Designing a nanobody against a Mucilaginibacter crystallin-domain protein

How can a binder cover a surface that is both charged and oily? On this beta/gamma crystallin 'Greek key' domain-containing protein from Mucilaginibacter, acidic strands and loops adjoin a helix bearing leucines, an arginine and a histidine. A nanobody must bury hydrophobic groups without stranding polar ones. All structures and outcomes here are computed, and none has been confirmed by experiment.

Target sequence: MKSIIIAVLILFSQVTFAQKVSNMLFPPPVLPDGYPNYVNACDLNEHRKELVYTRFTYSGIEEYWSLHSWNKDCKDVGIELEIPDNINIKSRHLKELRYVHENYWKCYLVIDVVGFFEEGYVYGYGHLGMNKSKFTVKQIMNIQIMNKK

Starting nanobody: QVQLQESGGGLVMTGGSLRLSCAVSGRTSSVRNMAWFRQAPGKEREFVSGMLWAIEVTYSADSVKDRFTISRDKTKNTVYLQMNSLKPEDTAVYYCAASRRSSGSGYLDVSEADYWGQGTQVTVSS

Backbone model:
Amino acid sequence: MKSIIIAVLILFSQVTFAQKVSNMLFPPPVLPDGYPNYVNACDLNEHRKELVYTRFTYSGIEEYWSLHSWNKDCKDVGIELEIPDNINIKSRHLKELRYVHENYWKCYLVIDVVGFFEEGYVYGYGHLGMNKSKFTVKQIMNIQIMNKK
Amino acid sequence: QVQLQESGGGLVMTGGSLRLSCAVSGRTSSVRNMAWFRQAPGKEREFVSGMLWAIEVTYSADSVKDRFTISRDKTKNTVYLQMNSLKPEDTAVYYCAASRRSSGSGYLDVSEADYWGQGTQVTVSS
Repeated sequence: MKSIIIAVLILFSQVTFAQKVSNMLFPPPVLPDGYPNYVNACDLNEHRKELVYTRFTYSGIEEYWSLHSWNKDCKDVGIELEIPDNINIKSRHLKELRYVHENYWKCYLVIDVVGFFEEGYVYGYGHLGMNKSKFTVKQIMNIQIMNKK
Repeated sequence: QVQLQESGGGLVMTGGSLRLSCAVSGRTSSVRNMAWFRQAPGKEREFVSGMLWAIEVTYSADSVKDRFTISRDKTKNTVYLQMNSLKPEDTAVYYCAASRRSSGSGYLDVSEADYWGQGTQVTVSS
């Protein structure tokens, strides 16, 4: 009796966790006090010099990598992902970042991040200046690997 | 201000191995990419192997990707180049380079390097 109940609760817990991980919440979850509220990536130009919480897609090929707005309501302009060496990144997120670079032809990331947006550097950002703006990460909140068609 | 100091170069026989080291000091939190370049006499400086610093995504030139491995020791702020199966054509001055610019991969264009070491000679003899 007790073993069956425990097994059922474990199964429900595992199913709930798996559904939560595989199902992408929108808007992203509200963060605890002290964190910024979610900002649509399309509106980042209105939030320069302030800490923001937003969602991007991340994809590329070889040297050419860009963040894009997950929401398709705005102009699709490449944003440079900058990850400083002095932030802590969970081991799982490091693996996901490395995986998308190694498997760029078959997947991309959806990434929820806290950080700073900047634009307007005359030489551009990223490899050969191809990106028009930059997002500097302070904390990665979540990553989901998505398959390309 | 980032300072780079290479070491580990020398003379080695064909087929041998060397490990180059590059000590990184100064404002190291500004580093986004690290790379090794090399320059043989009469040739242009060429990319060898590089790393997206924070997440350690690496990229190596086709001519060396099966023989050379870039790595880092975060506790010592040091980047390494392990060179195996050395050939005479690997003879060059090897340079450590750092960039404050993220380039999306481990590759670094020579024009994107903000800081350079003084170089260390590697000579591969027959």

Numbering is sequential along each chain, without an antibody scheme. Swaps are always in the binder, and each trial is compared with the reference, the best design so far.

Trial 1. Leucine goes in place of Val57, which rests on the target's helix at Arg98 and His101, and valine in place of Arg100, which has no stable contact. Would the binder be expected to bind better or worse? Prediction: worse. Neither new residue can be placed reliably, and the two effects cannot be separated. Both swaps are dropped.

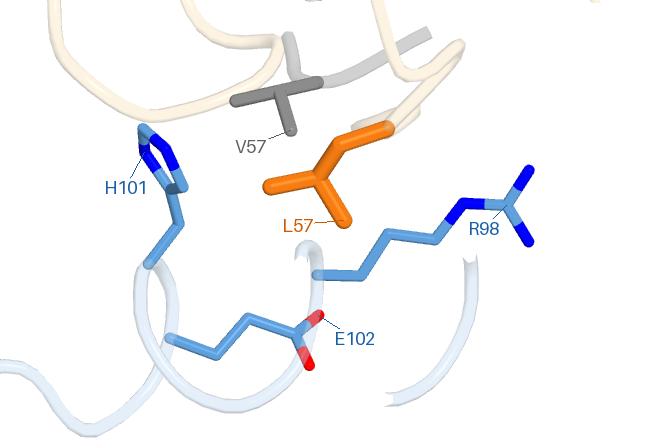
Leucine in place of Val57 near Arg98, His101 and Glu102, with the old side chain gray, the new one orange and target residues blue. The close-ups each come from a single predicted structure, whose polar contacts are dashed; the description keeps to bonds found in a majority of the models.

Trial 2. True or false: isoleucine in place of Val57, the CDR2 residue against the target's Arg98 and His101, changes predicted binding very little. Prediction: false; binding improves. Isoleucine keeps both partners and reaches the target's Glu102, while the binder's Ile55 gains His101. It probably fills more space while preserving valine's branching next to the backbone. Ile57 joins the reference.

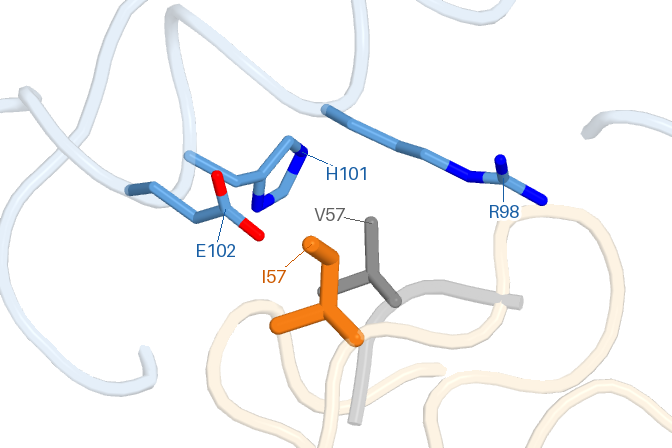
Isoleucine in place of Val57, with the target's Arg98, His101 and Glu102.

Trial 3. Valine goes in place of Arg100, a CDR3 residue without a steady partner. Is the modelled effect on affinity positive, negative or null? Prediction: positive. Valine has no partner either, so the effect is presumably indirect. The binder's Ser102 settles against the target's Glu80, while its Arg101 gives up backbone hydrogen bonds to the target. Val100 is kept, which makes leucine the likelier culprit in trial 1.

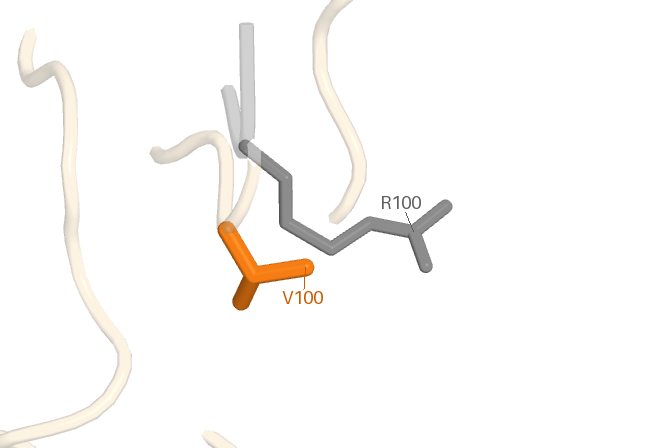
Valine in place of Arg100, with no target residue close enough to draw.

Trial 4. How does tyrosine in place of Ile57, which lies against the target's Arg98 and His101, affect the computed favourability of binding? Prediction: it falls sharply. Tyrosine adds a hydrogen bond to the target's Glu102, but the binder's Arg32, Ile55 and Ser103 each lose a contact. The ring may be too bulky to let its neighbours seat properly. Ile57 stays.

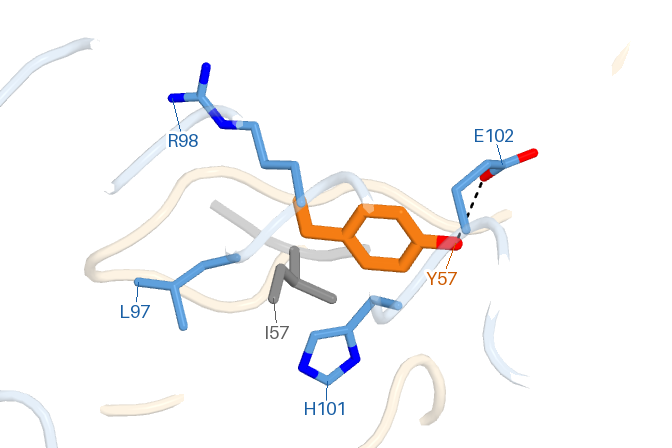
Tyrosine in place of Ile57, with the target's Leu97, Arg98, His101 and Glu102.

Trial 5. Tyrosine goes in place of Arg32, which touches the target's Pro84 and forms a salt bridge with Glu82. Lysine goes in place of Tyr59, which hydrogen-bonds to the target's Glu63. Is this a predicted gain, a loss or neutral? Prediction: neutral. Tyr32 hydrogen-bonds to Glu82, Lys59 only grazes Glu63, and the binder's Glu56 pairs with the target's Arg98. Gains and losses may cancel. Neither swap is kept.

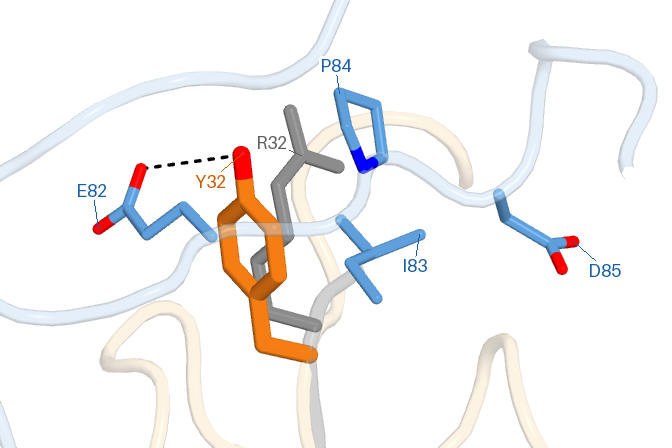
Tyrosine in place of Arg32, with the target's Glu82, Ile83, Pro84 and Asp85.

Trial 6. The binder's Ile55 nestles against the target's Ile83, Leu94 and Leu97, with a backbone hydrogen bond to Arg98. What verdict would you give leucine in its place? Prediction: strongly unfavourable. Leucine keeps those contacts, but CDR3 rearranges, and its Ser102 loses the target's Glu80 and Glu82. Shape seems to matter here as well as hydrophobicity. Ile55 stays.

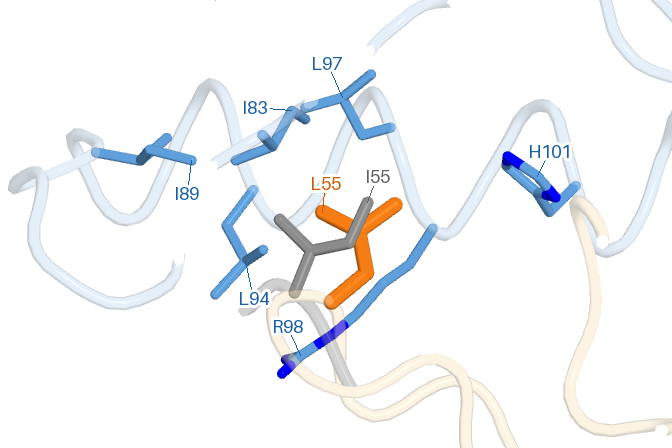
Leucine in place of Ile55, with the target's Ile83, Ile89, Leu94, Leu97, Arg98 and His101.

Trial 7. Is binding expected to be better or worse with arginine in place of Tyr107, which leans on the target's Glu63 and His127? Prediction: better. Arginine keeps only Glu63. No salt bridge appears, but a positive charge plausibly suits this acidic loop. Arg107 enters the reference.

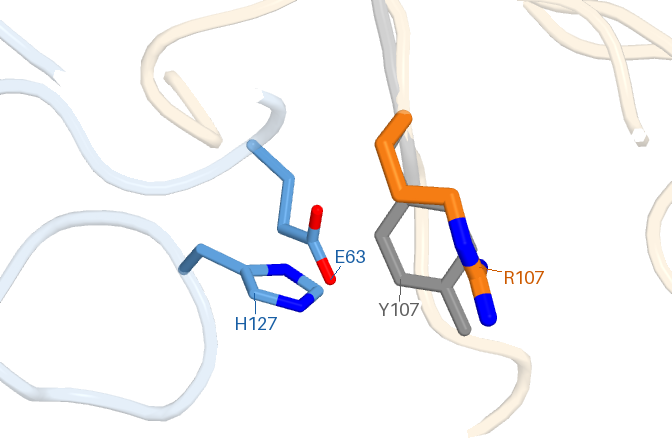
Arginine in place of Tyr107, with the target's Glu63 and His127.

Trial 8. True or false: with Arg107 present, tyrosine in place of Ile57, still against the target's Arg98 and His101, changes predicted binding very little. Prediction: false; binding deteriorates greatly. The hydrogen bond to Glu102 returns, but the binder shifts and again loses contacts with the target's Ile83 and Pro84. This supports a poor fit for the ring, and the reference stands.

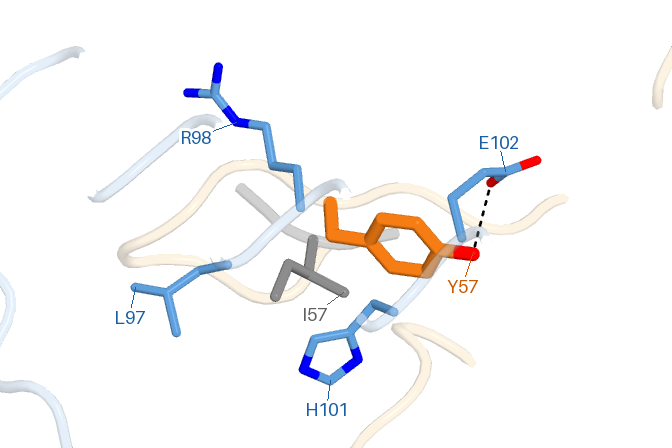
Tyrosine in place of Ile57, with the target's Leu97, Arg98, His101 and Glu102.

Trial 9. Serine goes in place of Leu52, a CDR2 residue with no lasting target contact. Is the computed effect positive, negative or null? Prediction: strongly negative. Serine makes no contact either, yet the binder's Ser102 and Ser103 lose hydrogen bonds to the target. Leucine may brace the binding loops from within, and it stays.

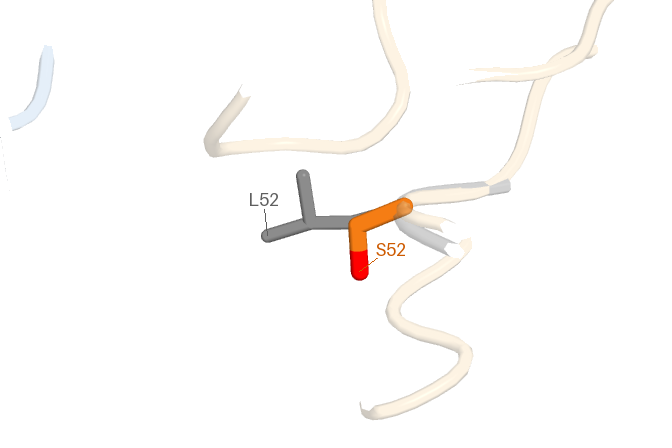
Serine in place of Leu52, with no target residue close enough to draw.

Trial 10. What does isoleucine in place of Val31, a CDR1 residue that just brushes the target's Asp85, do to the modelled favourability of binding? Prediction: it is essentially unaffected. The contact remains marginal, so the extra carbon probably buries little. Val31 stays.

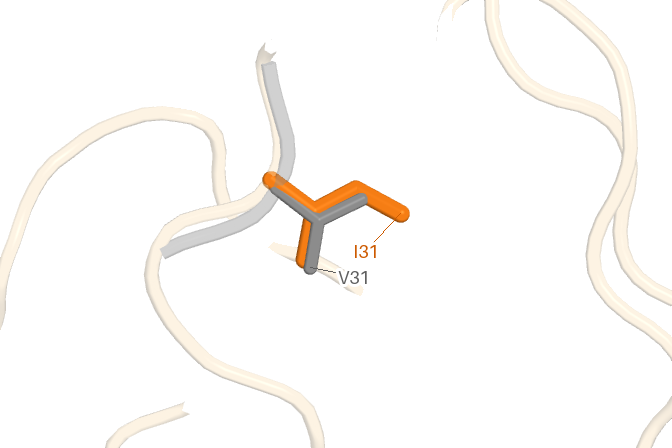
Isoleucine in place of Val31, with no target residue close enough to draw.

Trial 11. The binder's Ser102 sits against the target's Glu80 and Glu82, hydrogen-bonding to the former. Label tyrosine in its place as a predicted gain, a loss or neutral. Prediction: a large loss. No dependable pose emerges. The ring is probably too big for a spot that holds serine close to the strand. The swap is dropped.

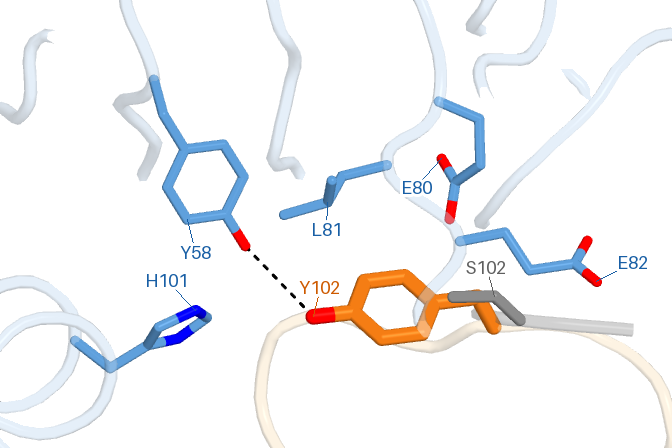
Tyrosine in place of Ser102, with the target's Tyr58, Glu80, Leu81, Glu82 and His101.

Trial 12. What is your verdict on aspartate in place of Glu112, which hydrogen-bonds to the backbone of the target's Leu128? Prediction: very unfavourable. Aspartate finds no steady partner, and the binder's Asp109 also loses Leu128. With the same charge but one carbon fewer, it apparently cannot reach. Glu112 stays.

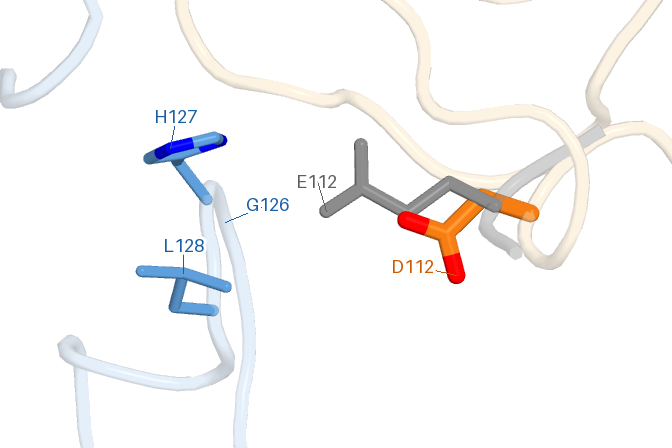
Aspartate in place of Glu112, with the target's Gly126, His127 and Leu128.

Trial 13. Would lysine in place of Ile57, beside the target's Arg98 and His101, be expected to bind better or worse? Prediction: much worse. The model finds no reliable arrangement. Lysine lacks the compact branched shape this spot seems to favor, and its charge may repel Arg98. Ile57 remains.

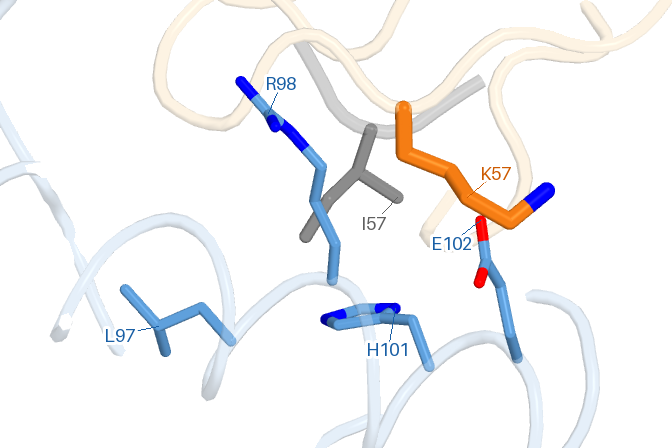
Lysine in place of Ile57, with the target's Leu97, Arg98, His101 and Glu102.

Trial 14. True or false: histidine in place of the binder's Arg101, now without a stable partner, changes predicted binding very little. Prediction: true. Histidine only skims the target's Tyr121, so little seems to be lost or gained. Arg101 stays.

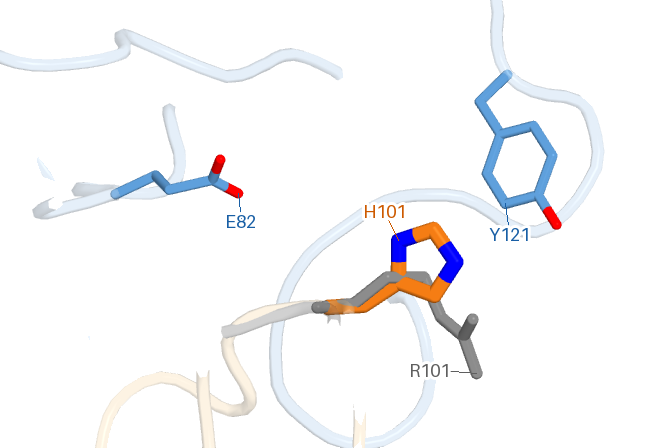
Histidine in place of Arg101, with the target's Glu82 and Tyr121.

Trial 15. Arginine goes in place of Tyr59, which hydrogen-bonds to the target's Glu62 and Glu63, and in place of Ser103, whose backbone bonds to that of the target's His127. Is the modelled effect positive, negative or null? Prediction: positive. Arg59 hardly meets the glutamates, while Arg103 hydrogen-bonds to the backbone of the target's Gly126 and the binder's Ser102 to that of Leu81. Positive charge may suit this acidic region, but neither swap can be credited alone. Both are kept.

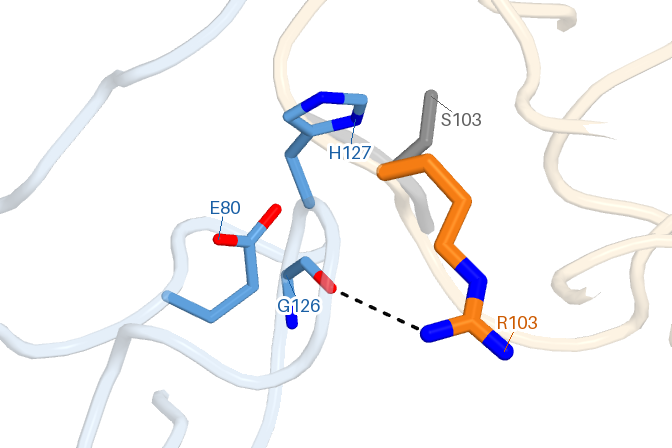
Arginine in place of Ser103, with the target's Glu80, Gly126 and His127.

Trial 16. How does leucine in place of Gly104, whose backbone hydrogen-bonds to the target's Glu80, affect the computed favourability of binding? Prediction: it drops steeply. Leucine touches the target's Tyr58, Trp65, Glu80 and Leu81, but both it and the binder's Ser102 lack the former hydrogen bonds to Glu80. The side chain may crowd the loop and bury an unpartnered carboxylate. Gly104 stays.

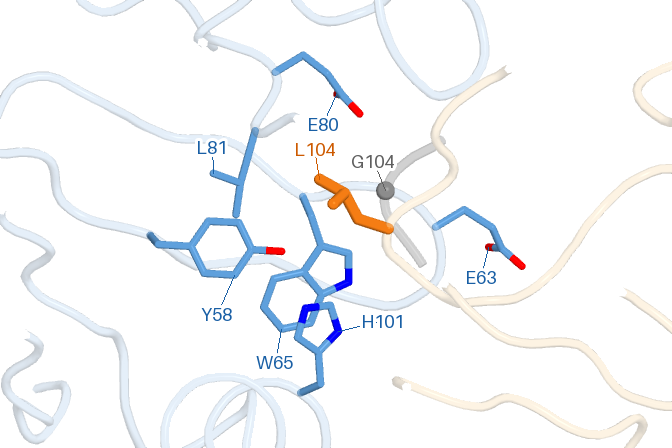
Leucine in place of Gly104, with the target's Tyr58, Glu63, Trp65, Glu80, Leu81 and His101.

Trial 17. The binder's Ser102 lies against the target's Glu82 and hydrogen-bonds to Glu80 and the Leu81 backbone. Is aspartate in its place a predicted gain, a loss or neutral? Prediction: a large loss. No trustworthy pose results. Like tyrosine, aspartate is larger than serine, and it probably also repels the flanking glutamates. Ser102 stays.

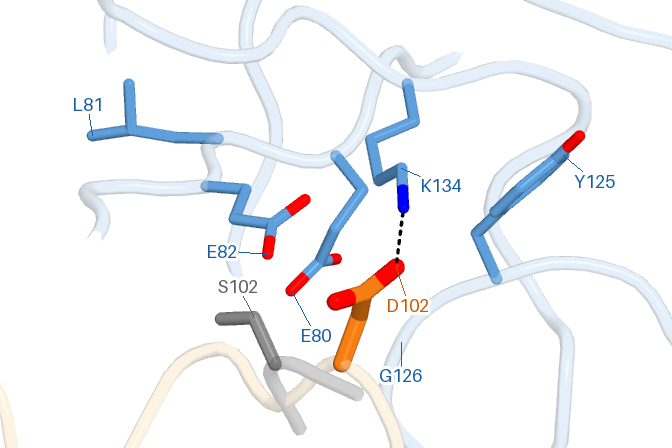
Aspartate in place of Ser102, with the target's Glu80, Leu81, Glu82, Tyr125, Gly126 and Lys134.

The best design comes from trial 15 and carries Ile57, Arg59, Val100, Arg103 and Arg107. Its interface is modelled with confidence, and it is predicted to bind far better than the starting nanobody.

Final sequence: QVQLQESGGGLVMTGGSLRLSCAVSGRTSSVRNMAWFRQAPGKEREFVSGMLWAIEITRSADSVKDRFTISRDKTKNTVYLQMNSLKPEDTAVYYCAASVRSRGSGRLDVSEADYWGQGTQVTVSS

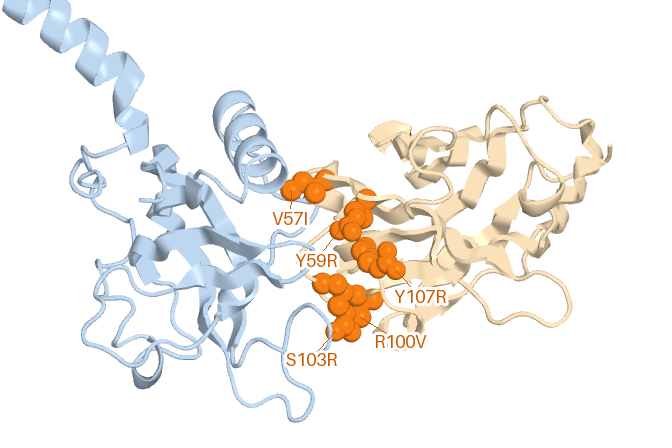
The final complex, with the target pale blue, the binder pale orange and side chains that differ from the start as orange spheres.

What does this target want? Against its helix, the predictions favor isoleucine at binder positions 55 and 57, with Leu52 apparently supporting the loops. Beside the target's Glu80, they favor the small Ser102 and Gly104, and at its Leu128 backbone, the reach of Glu112. The binder's Arg32 and Arg72 supply salt bridges to Glu82 and Asp85. Valine is preferred to arginine at binder position 100, while arginine is favored at 107 and, as a pair, at 59 and 103.

The predictions argue against leucine at binder position 55, tyrosine or lysine at 57, bulk at 102 or 104, negative charge at 102, and shorter side chains at 52 or 112. Throughout, they favor preserving the fit of neighbouring residues over adding contacts at their expense.